# A minibinder on the surface of a CBS domain protein

Let's begin with the surface the binder covers. Our target is a CBS domain-containing protein from Saprospirales, and it presents a long stretch of aromatic and aliphatic side chains, with histidine-bearing loops in the middle and charged residues along the way.

Here is the target: MMNEAIHTIMTKNPIALSPKHTIADVESLFKHHRIHHLPVLEEGNLIGLITTYDLWNHRSSNPNDTFVTDVMNTRIVKISINDKIGTAAELFLDNRFHALPVMDGDKLVGIVTTFDVLKYEFKKEYDNIILYKDVFDPNLRTA

And here is the starting minibinder, 64 residues long: GRRYNFDSTEDRLYLLRELLGMLQFDLSIENALFGPIAPDSSERRRSHIAWMAIFERLEAEANQ

Co-folded model of the target and the binder:
């Protein structure tokens, strides 16, 4: 089980940042696209990964003057486009990564997240798309 | 890694519980940064029922 290749569930052609982007730009992208992880590319090379947690933890009073490179993670575990979904699942569990850049050689071709693995498992059980953010909202449970 | 056997219901349930917790953490951070997002309540209830049904079935399989 989980023997399908990672490219079958990954987000292809992910939105990417450059070193010129500011924390204000990152905030806008996270909010507008409802995403939690953004890769940073410099001349086509993956140089970092920035998350919503990185933003929250480093909350800046000067988001227009703080660059993504000042906040991003530079020690990035990557996965190959030909790796199995099970490999990503193990990496999420063992290291508590929430997202993994997907590489074809040296080229960033996608990003896979904990949500992608969840969708894969639940899609096998149900025909309908299950929106995780809608299921475990405490306000829904009381309403 | 080989420490997990995702063909077993126990390891699969552990995976799903942990990944849901990690995603819920991401959603809580999103809420802290940008405020709550309130999608349609009927769709939300259907999603909750579906997730609970999946967990109940997997737990029953793990106990067999």
């Amino acid at each position: 089980m989980m023997n399908e290749a990672i490219h079958t569930i990954m987000t292809k052609n992910p939105i990417a940042l450059s070193p010129k982007h500011t924390i204000a730009d990152v905030e806008s992208l996270f909010k507008h696209h409802r995403i939690h992880h953004l890769p940073v590319l410099e001349e086509g090379n993956l140089i970092g990964l920035i998350t919503t947690y990185d933003l929250w933890n480093h909350r800046s009073s000067n988001p227009n003057d703080t660059f993504v490179t000042d906040v991003m993670n530079t020690r990035i575990v990557k996965i190959s486009i030909n790796d199995k979904i099970g490999t990503a699942a193990e990496l999420f569990l063992d290291n508590r990564f929430h997202a993994l850049p997907v590489m074809d050689g040296d080229k960033l071709v996608g990003i896979v997240t904990t949500f992608d693995v969840l969708k894969y498992e639940f899609k096998k059980e149900y025909d309908n798309i299950i929106l995780y953010k809608d299921v475990f909202d405490p306000n829904l449970r009381t309403a | 890694g080989r420490r997990y056997n995702f063909d077993s219901t126990e390891d699969r349930l552990y995976l799903l519980r942990e990944l849901l917790g990690m995603l819920q953490f991401d959603l809580s951070i999103e809420n802290a940064l940008f405020g709550p997002i309130a999608p349609d309540s009927s769709e939300r209830r259907r999603s909750h029922i579906a997730w609970m049904a999946i967990f109940e079935r997997l737990e029953a399989e793990a106990n067999q």

The binder's first helix makes most of the contacts, helped by an N-terminal loop and a second helix. Every structure and outcome we discuss is a model's prediction about the interface, with no laboratory measurement behind it. A script chooses the replacements, and we compare each mutant with the running best, initially the starting design.

## The first helix

Our first mutant is D26T. Binder D26 lies against the target's H36 and H98 and hydrogen-bonds to H98. The predicted effect is neutral, so we keep the starting design. Threonine touches both histidines and preserves the hydrogen bond, which may be enough in this setting.

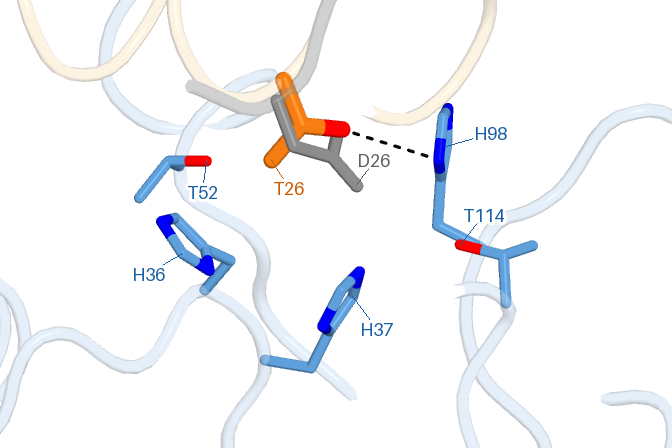
D26T near target H36 and H98, with the old side chain in gray, the new one in orange and target residues in blue. These views use one predicted model apiece and draw its polar contacts as dashes; the discussion ignores those that don't recur across predictions.

Now take E18W with D26H. Binder E18 touches target L93 and forms a salt bridge with R96, while D26 sits at the histidines. By the model, binding is about as likely as before, and neither replacement stays. The tryptophan rests against target L93 and R96, and the new histidine adds F115 to its neighbors but loses the hydrogen bond. Added ring contact may offset the lost polar interactions.

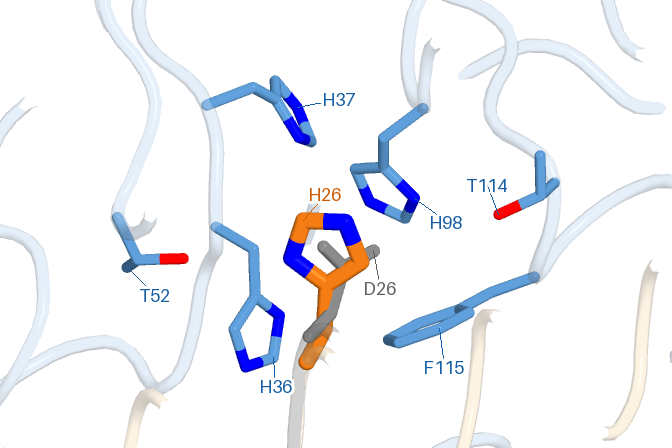
D26H among target H36, H98, T114 and F115.

Next come R12M and L23R together. Binder R12 forms salt bridges with target E121 and E125, and binder L23 nestles against target F115 and L118. The predicted effect is strongly negative. The model cannot place this mutant reliably, so we have no new contacts to read. Removing salt bridges and pushing a charge into a hydrophobic patch are both plausible causes.

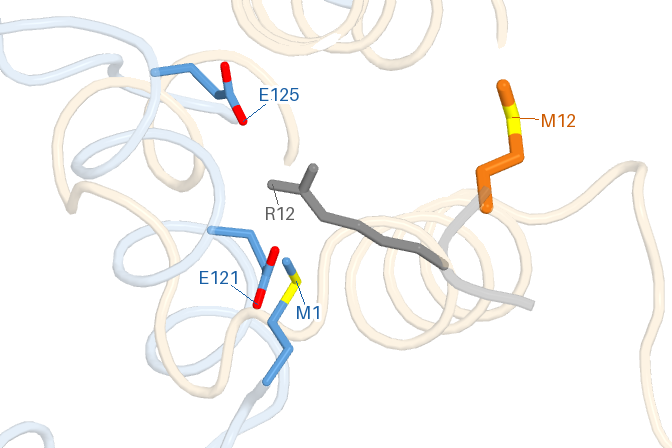
R12M, laid onto the earlier design's pose, near target M1, E121 and E125.

## The N-terminal loop and the second helix

R3L changes a binder loop residue that has no consistent partner on the target. The model sees essentially no difference, and arginine stays. Leucine finds no lasting contact either, which probably explains the indifference.

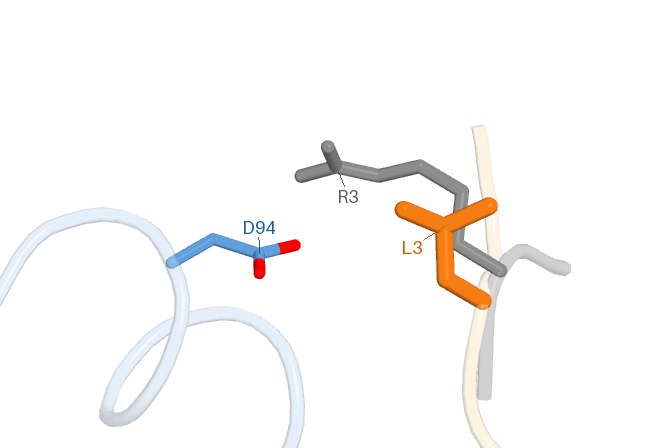
R3L with target D94 nearby.

In the second helix we have S47D, where the binder's serine touches target V135. This mutant is more likely to bind, by the model, and becomes the running best. The aspartate lies against target F115. Elsewhere, binder L16 and L20 reach target F122, and binder S42 hydrogen-bonds to target R34. Since D47 makes no salt bridge with the target, the benefit may come from how the helices settle.

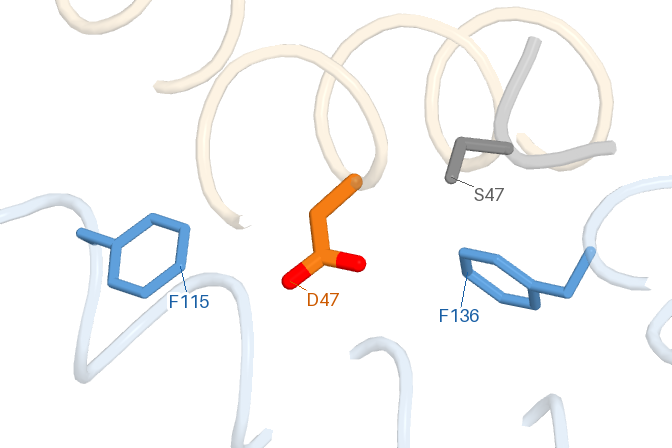
S47D, with the old binder laid onto the new pose, beside target F115 and F136.

## Around the target's histidine loops

With D47 in place, consider E30K and I54L. Binder E30 forms a salt bridge with target R34, and binder I54 contacts target F122 and E125. The pair has a negative predicted effect and is dropped. Lysine hydrogen-bonds to the target backbone at F30, H33 and I35, while leucine keeps the old neighbors and adds Y126. The salt bridge is gone, though, and binder L16 and L20 leave target F122. Those losses may outweigh the gains, but we cannot apportion them between the replacements.

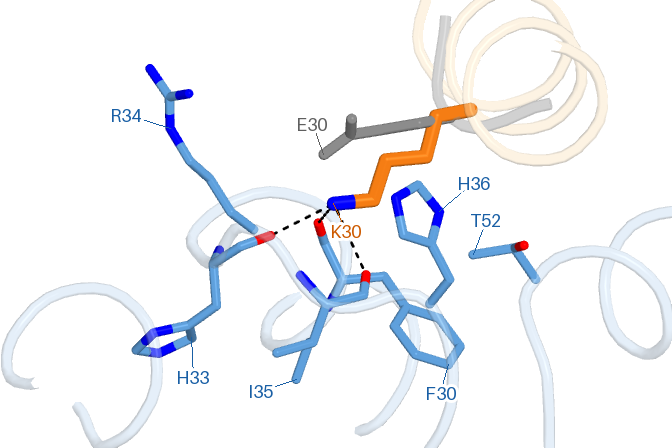
E30K beside target F30, H33, R34, I35 and H36.

D26T now appears alongside S41E. Binder D26 still hydrogen-bonds to target H98, whereas S41, in the binder's connecting loop, has no regular partner. By the model, this mutant is much less likely to bind. Threonine keeps the hydrogen bond, and glutamate engages nothing consistently. Binder L20 loses target L118 and F122, but the local contacts do not explain so large a drop.

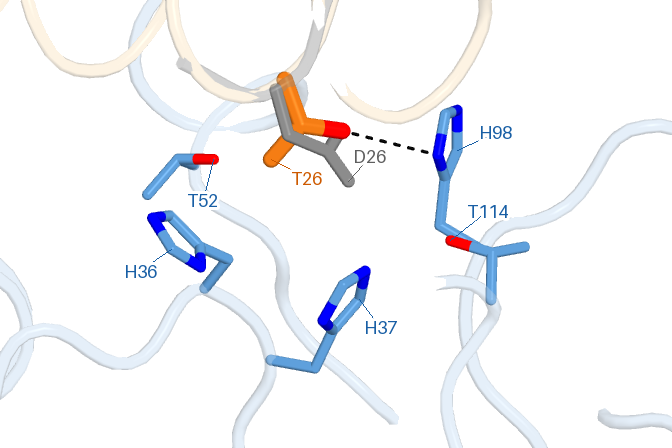
D26T in the double mutant, with target H36, H37, T52, H98 and T114.

What about G1R with R44S? Binder G1 makes no stable contact, while R44 hydrogen-bonds to target H36 and leans on F115. Here the predicted effect is large and negative. Neither new residue holds on to the target, and binder L16 and L20 again leave target F122. Losing the long arginine at position 44 is the likelier cause, although it is not tested alone.

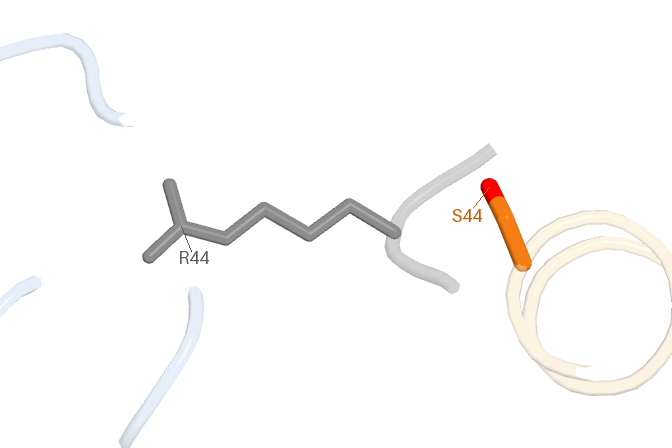
R44S, with the old binder laid onto the new pose and no target residue close enough to draw.

Then we have D26T by itself, replacing the aspartate at target H36 and H98 in the design that carries D47. The model finds binding far less likely, so the running best stands. The hydrogen bond survives, yet binder L20 loses target L118 and F122, and binder M22 loses target T114. Notice that D26T needs no help from S41E to do harm, although it is neutral in the starting design. Perhaps the arrangement that comes with D47 is less forgiving here.

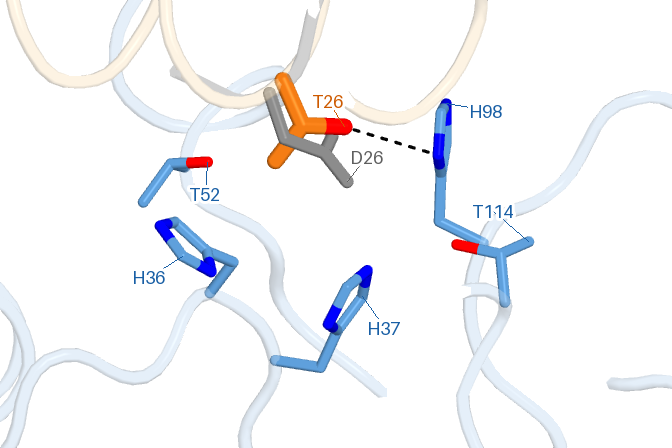
D26T alone, surrounded by target H36, H37, T52, H98 and T114.

## From the N-terminal loop along the first helix

The next mutant combines R12E and L23Y, changing the arginine that pairs with target E121 and E125 and the leucine that meets target F115 and L118. The predicted effect is negative, and we keep neither. Tyrosine retains both hydrophobic neighbors. Glutamate gains a salt bridge with target K124 but faces the like charges of E121 and E125, so repulsion is a reasonable suspect, though the bulkier tyrosine may contribute.

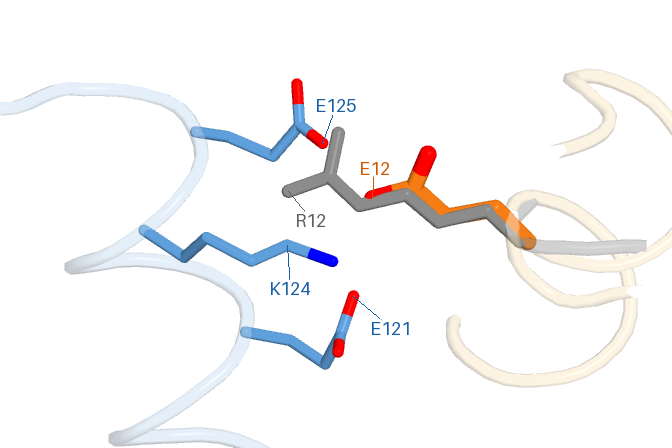
R12E facing target E121, K124 and E125.

D7I replaces a binder loop aspartate that touches target M1 and hydrogen-bonds to its backbone. Binding becomes much less likely, by the model. Isoleucine contacts target M2 instead, the binder shifts, and its L15 loses target M2 and A89. A hydrocarbon side chain cannot make that hydrogen bond, which suggests the aspartate helps position this end of the binder.

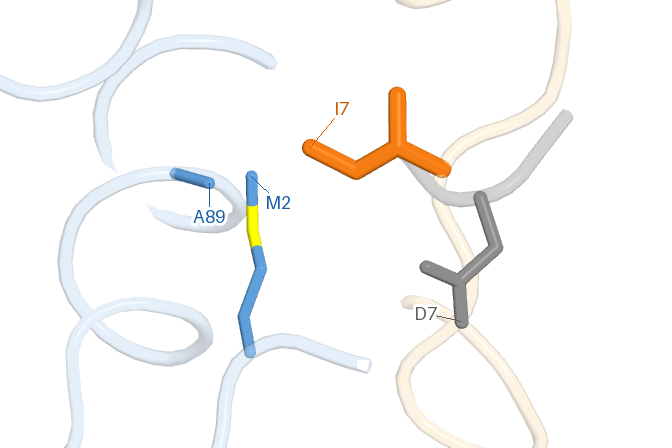
D7I, with the old binder laid onto the new pose, near target M2 and A89.

L16I and I29L exchange one isomer for another at each site. Binder L16 touches target E121 and F122, and binder I29 sits against target T52, Y53 and W56. The predicted effect is positive, and both replacements join D47 in the running best. Each new residue keeps the same partners, while binder A32 gains target W56 and binder E43 gains target F115. Moving a side chain's branch point may refine the fit, but we cannot credit either replacement separately.

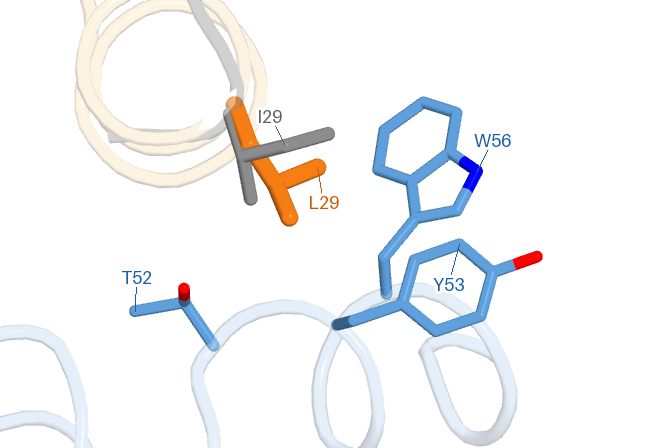
I29L against target T52, Y53 and W56.

## The target helix from F115 to Y126

Now look at L23K with A50L. Binder L23 contacts target F115 and L118, while binder A50 only grazes target Y126. The model predicts a strongly negative effect. The new leucine reaches target F115, K119, F122 and Y126, but the lysine loses L118, and binder R12 loses its salt bridge to target E125. As with L23R, a charge in the hydrophobic patch may be responsible, although crowding by L50 is also possible.

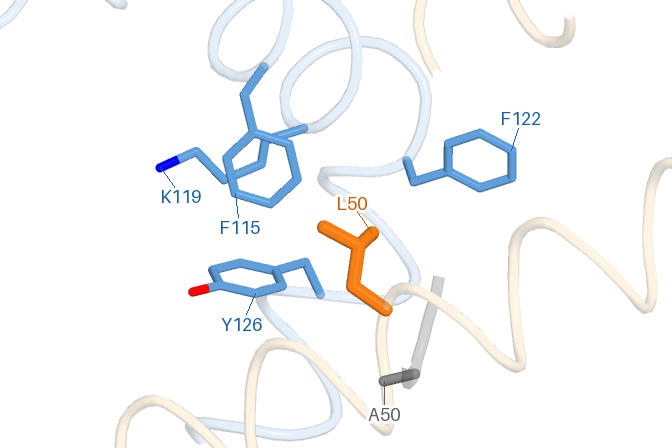
A50L among target F115, K119, F122 and Y126.

A50R alone replaces that same alanine at the fringe of target Y126. The predicted likelihood of binding hardly moves, so alanine stays. Arginine merely brushes target I129, and presumably its flexible chain can remain in solvent.

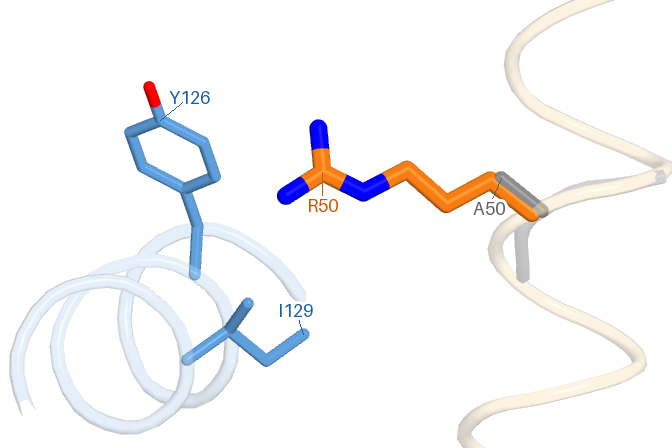
A50R near target Y126 and I129.

Suppose we pair A50R with W51F. Next to the lightly engaged alanine, binder W51 spreads across target F115, L118, K119 and F122. The predicted effect is again neutral, leaving the running best unchanged. Phenylalanine keeps those partners and adds target Y126, which the arginine only skims. A smaller aromatic ring appears sufficient.

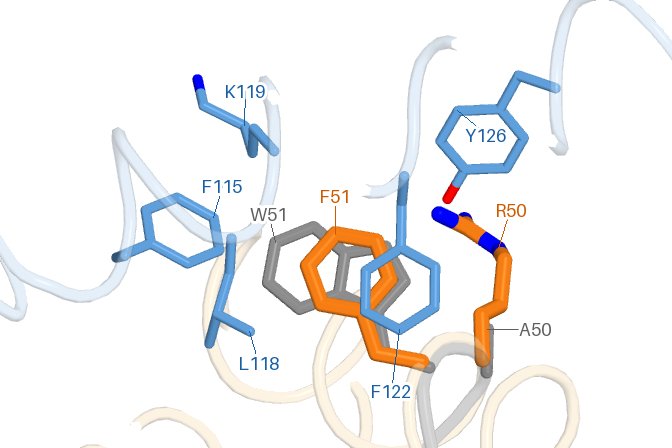
W51F and A50R with target F115, L118, K119, F122 and Y126.

W51F on its own changes the tryptophan over that same patch and leaves binder A50 in place. By the model, this mutant is about as likely to bind as the running best, and it is not carried forward. Phenylalanine no longer reaches target F115 but keeps L118, K119 and F122, which probably preserves the useful hydrophobic contact.

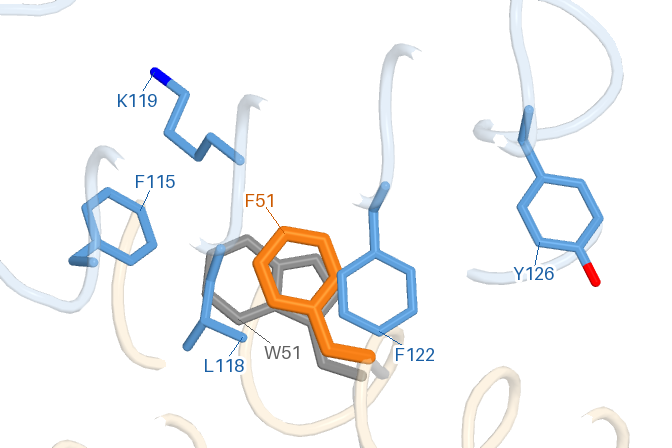
W51F alone beside target F115, L118, K119, F122 and Y126.

## The whole interface

The best design overall carries L16I, I29L and S47D. By the model, it is far more likely to bind than the starting design, and its interface is predicted with confidence.

Here is its sequence: GRRYNFDSTEDRLYLIRELLGMLQFDLSLENALFGPIAPDSSERRRDHIAWMAIFERLEAEANQ

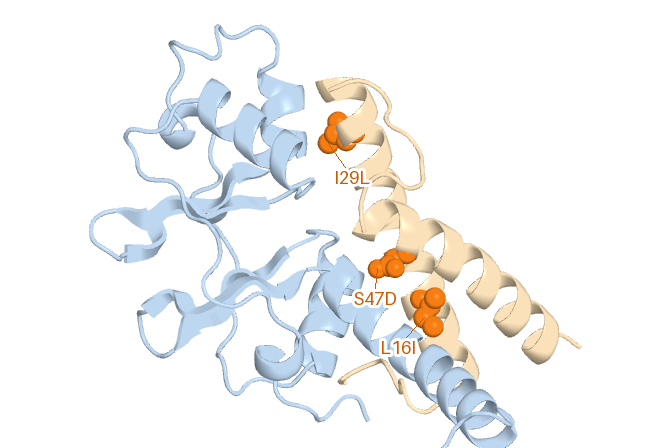
The final complex, with the target in pale blue, the binder in pale orange and the side chains changed by L16I, I29L and S47D as orange spheres.

So what does this target want? The predictions favor a hydrophobic face along the binder's first helix. Its I16, L19, L20 and L23 cover the target helix bearing F115, L118 and F122, while its L29 and L33 meet the target around W56. Binder Y4, F6 and L15 gather around target L93, although no mutant tests them. On the second helix, either tryptophan or phenylalanine serves at position 51.

Around that face, the predictions favor particular polar residues on the binder: D7 at the target's N-terminus, R12 opposite target E121 and E125, D26 at target H98, E30 opposite target R34, R44 at target H36, and D47 beside target F115. The evidence for the three aspartates comes from single replacements, while the rest is inferred from pairs.

The same predictions argue against a positive charge at binder position 23, reversed charges at 12 or 30, and a short side chain at 44, all seen only in double mutants. They also disfavor isoleucine at 7 and, once D47 is present, threonine at 26, even though that threonine keeps its hydrogen bond.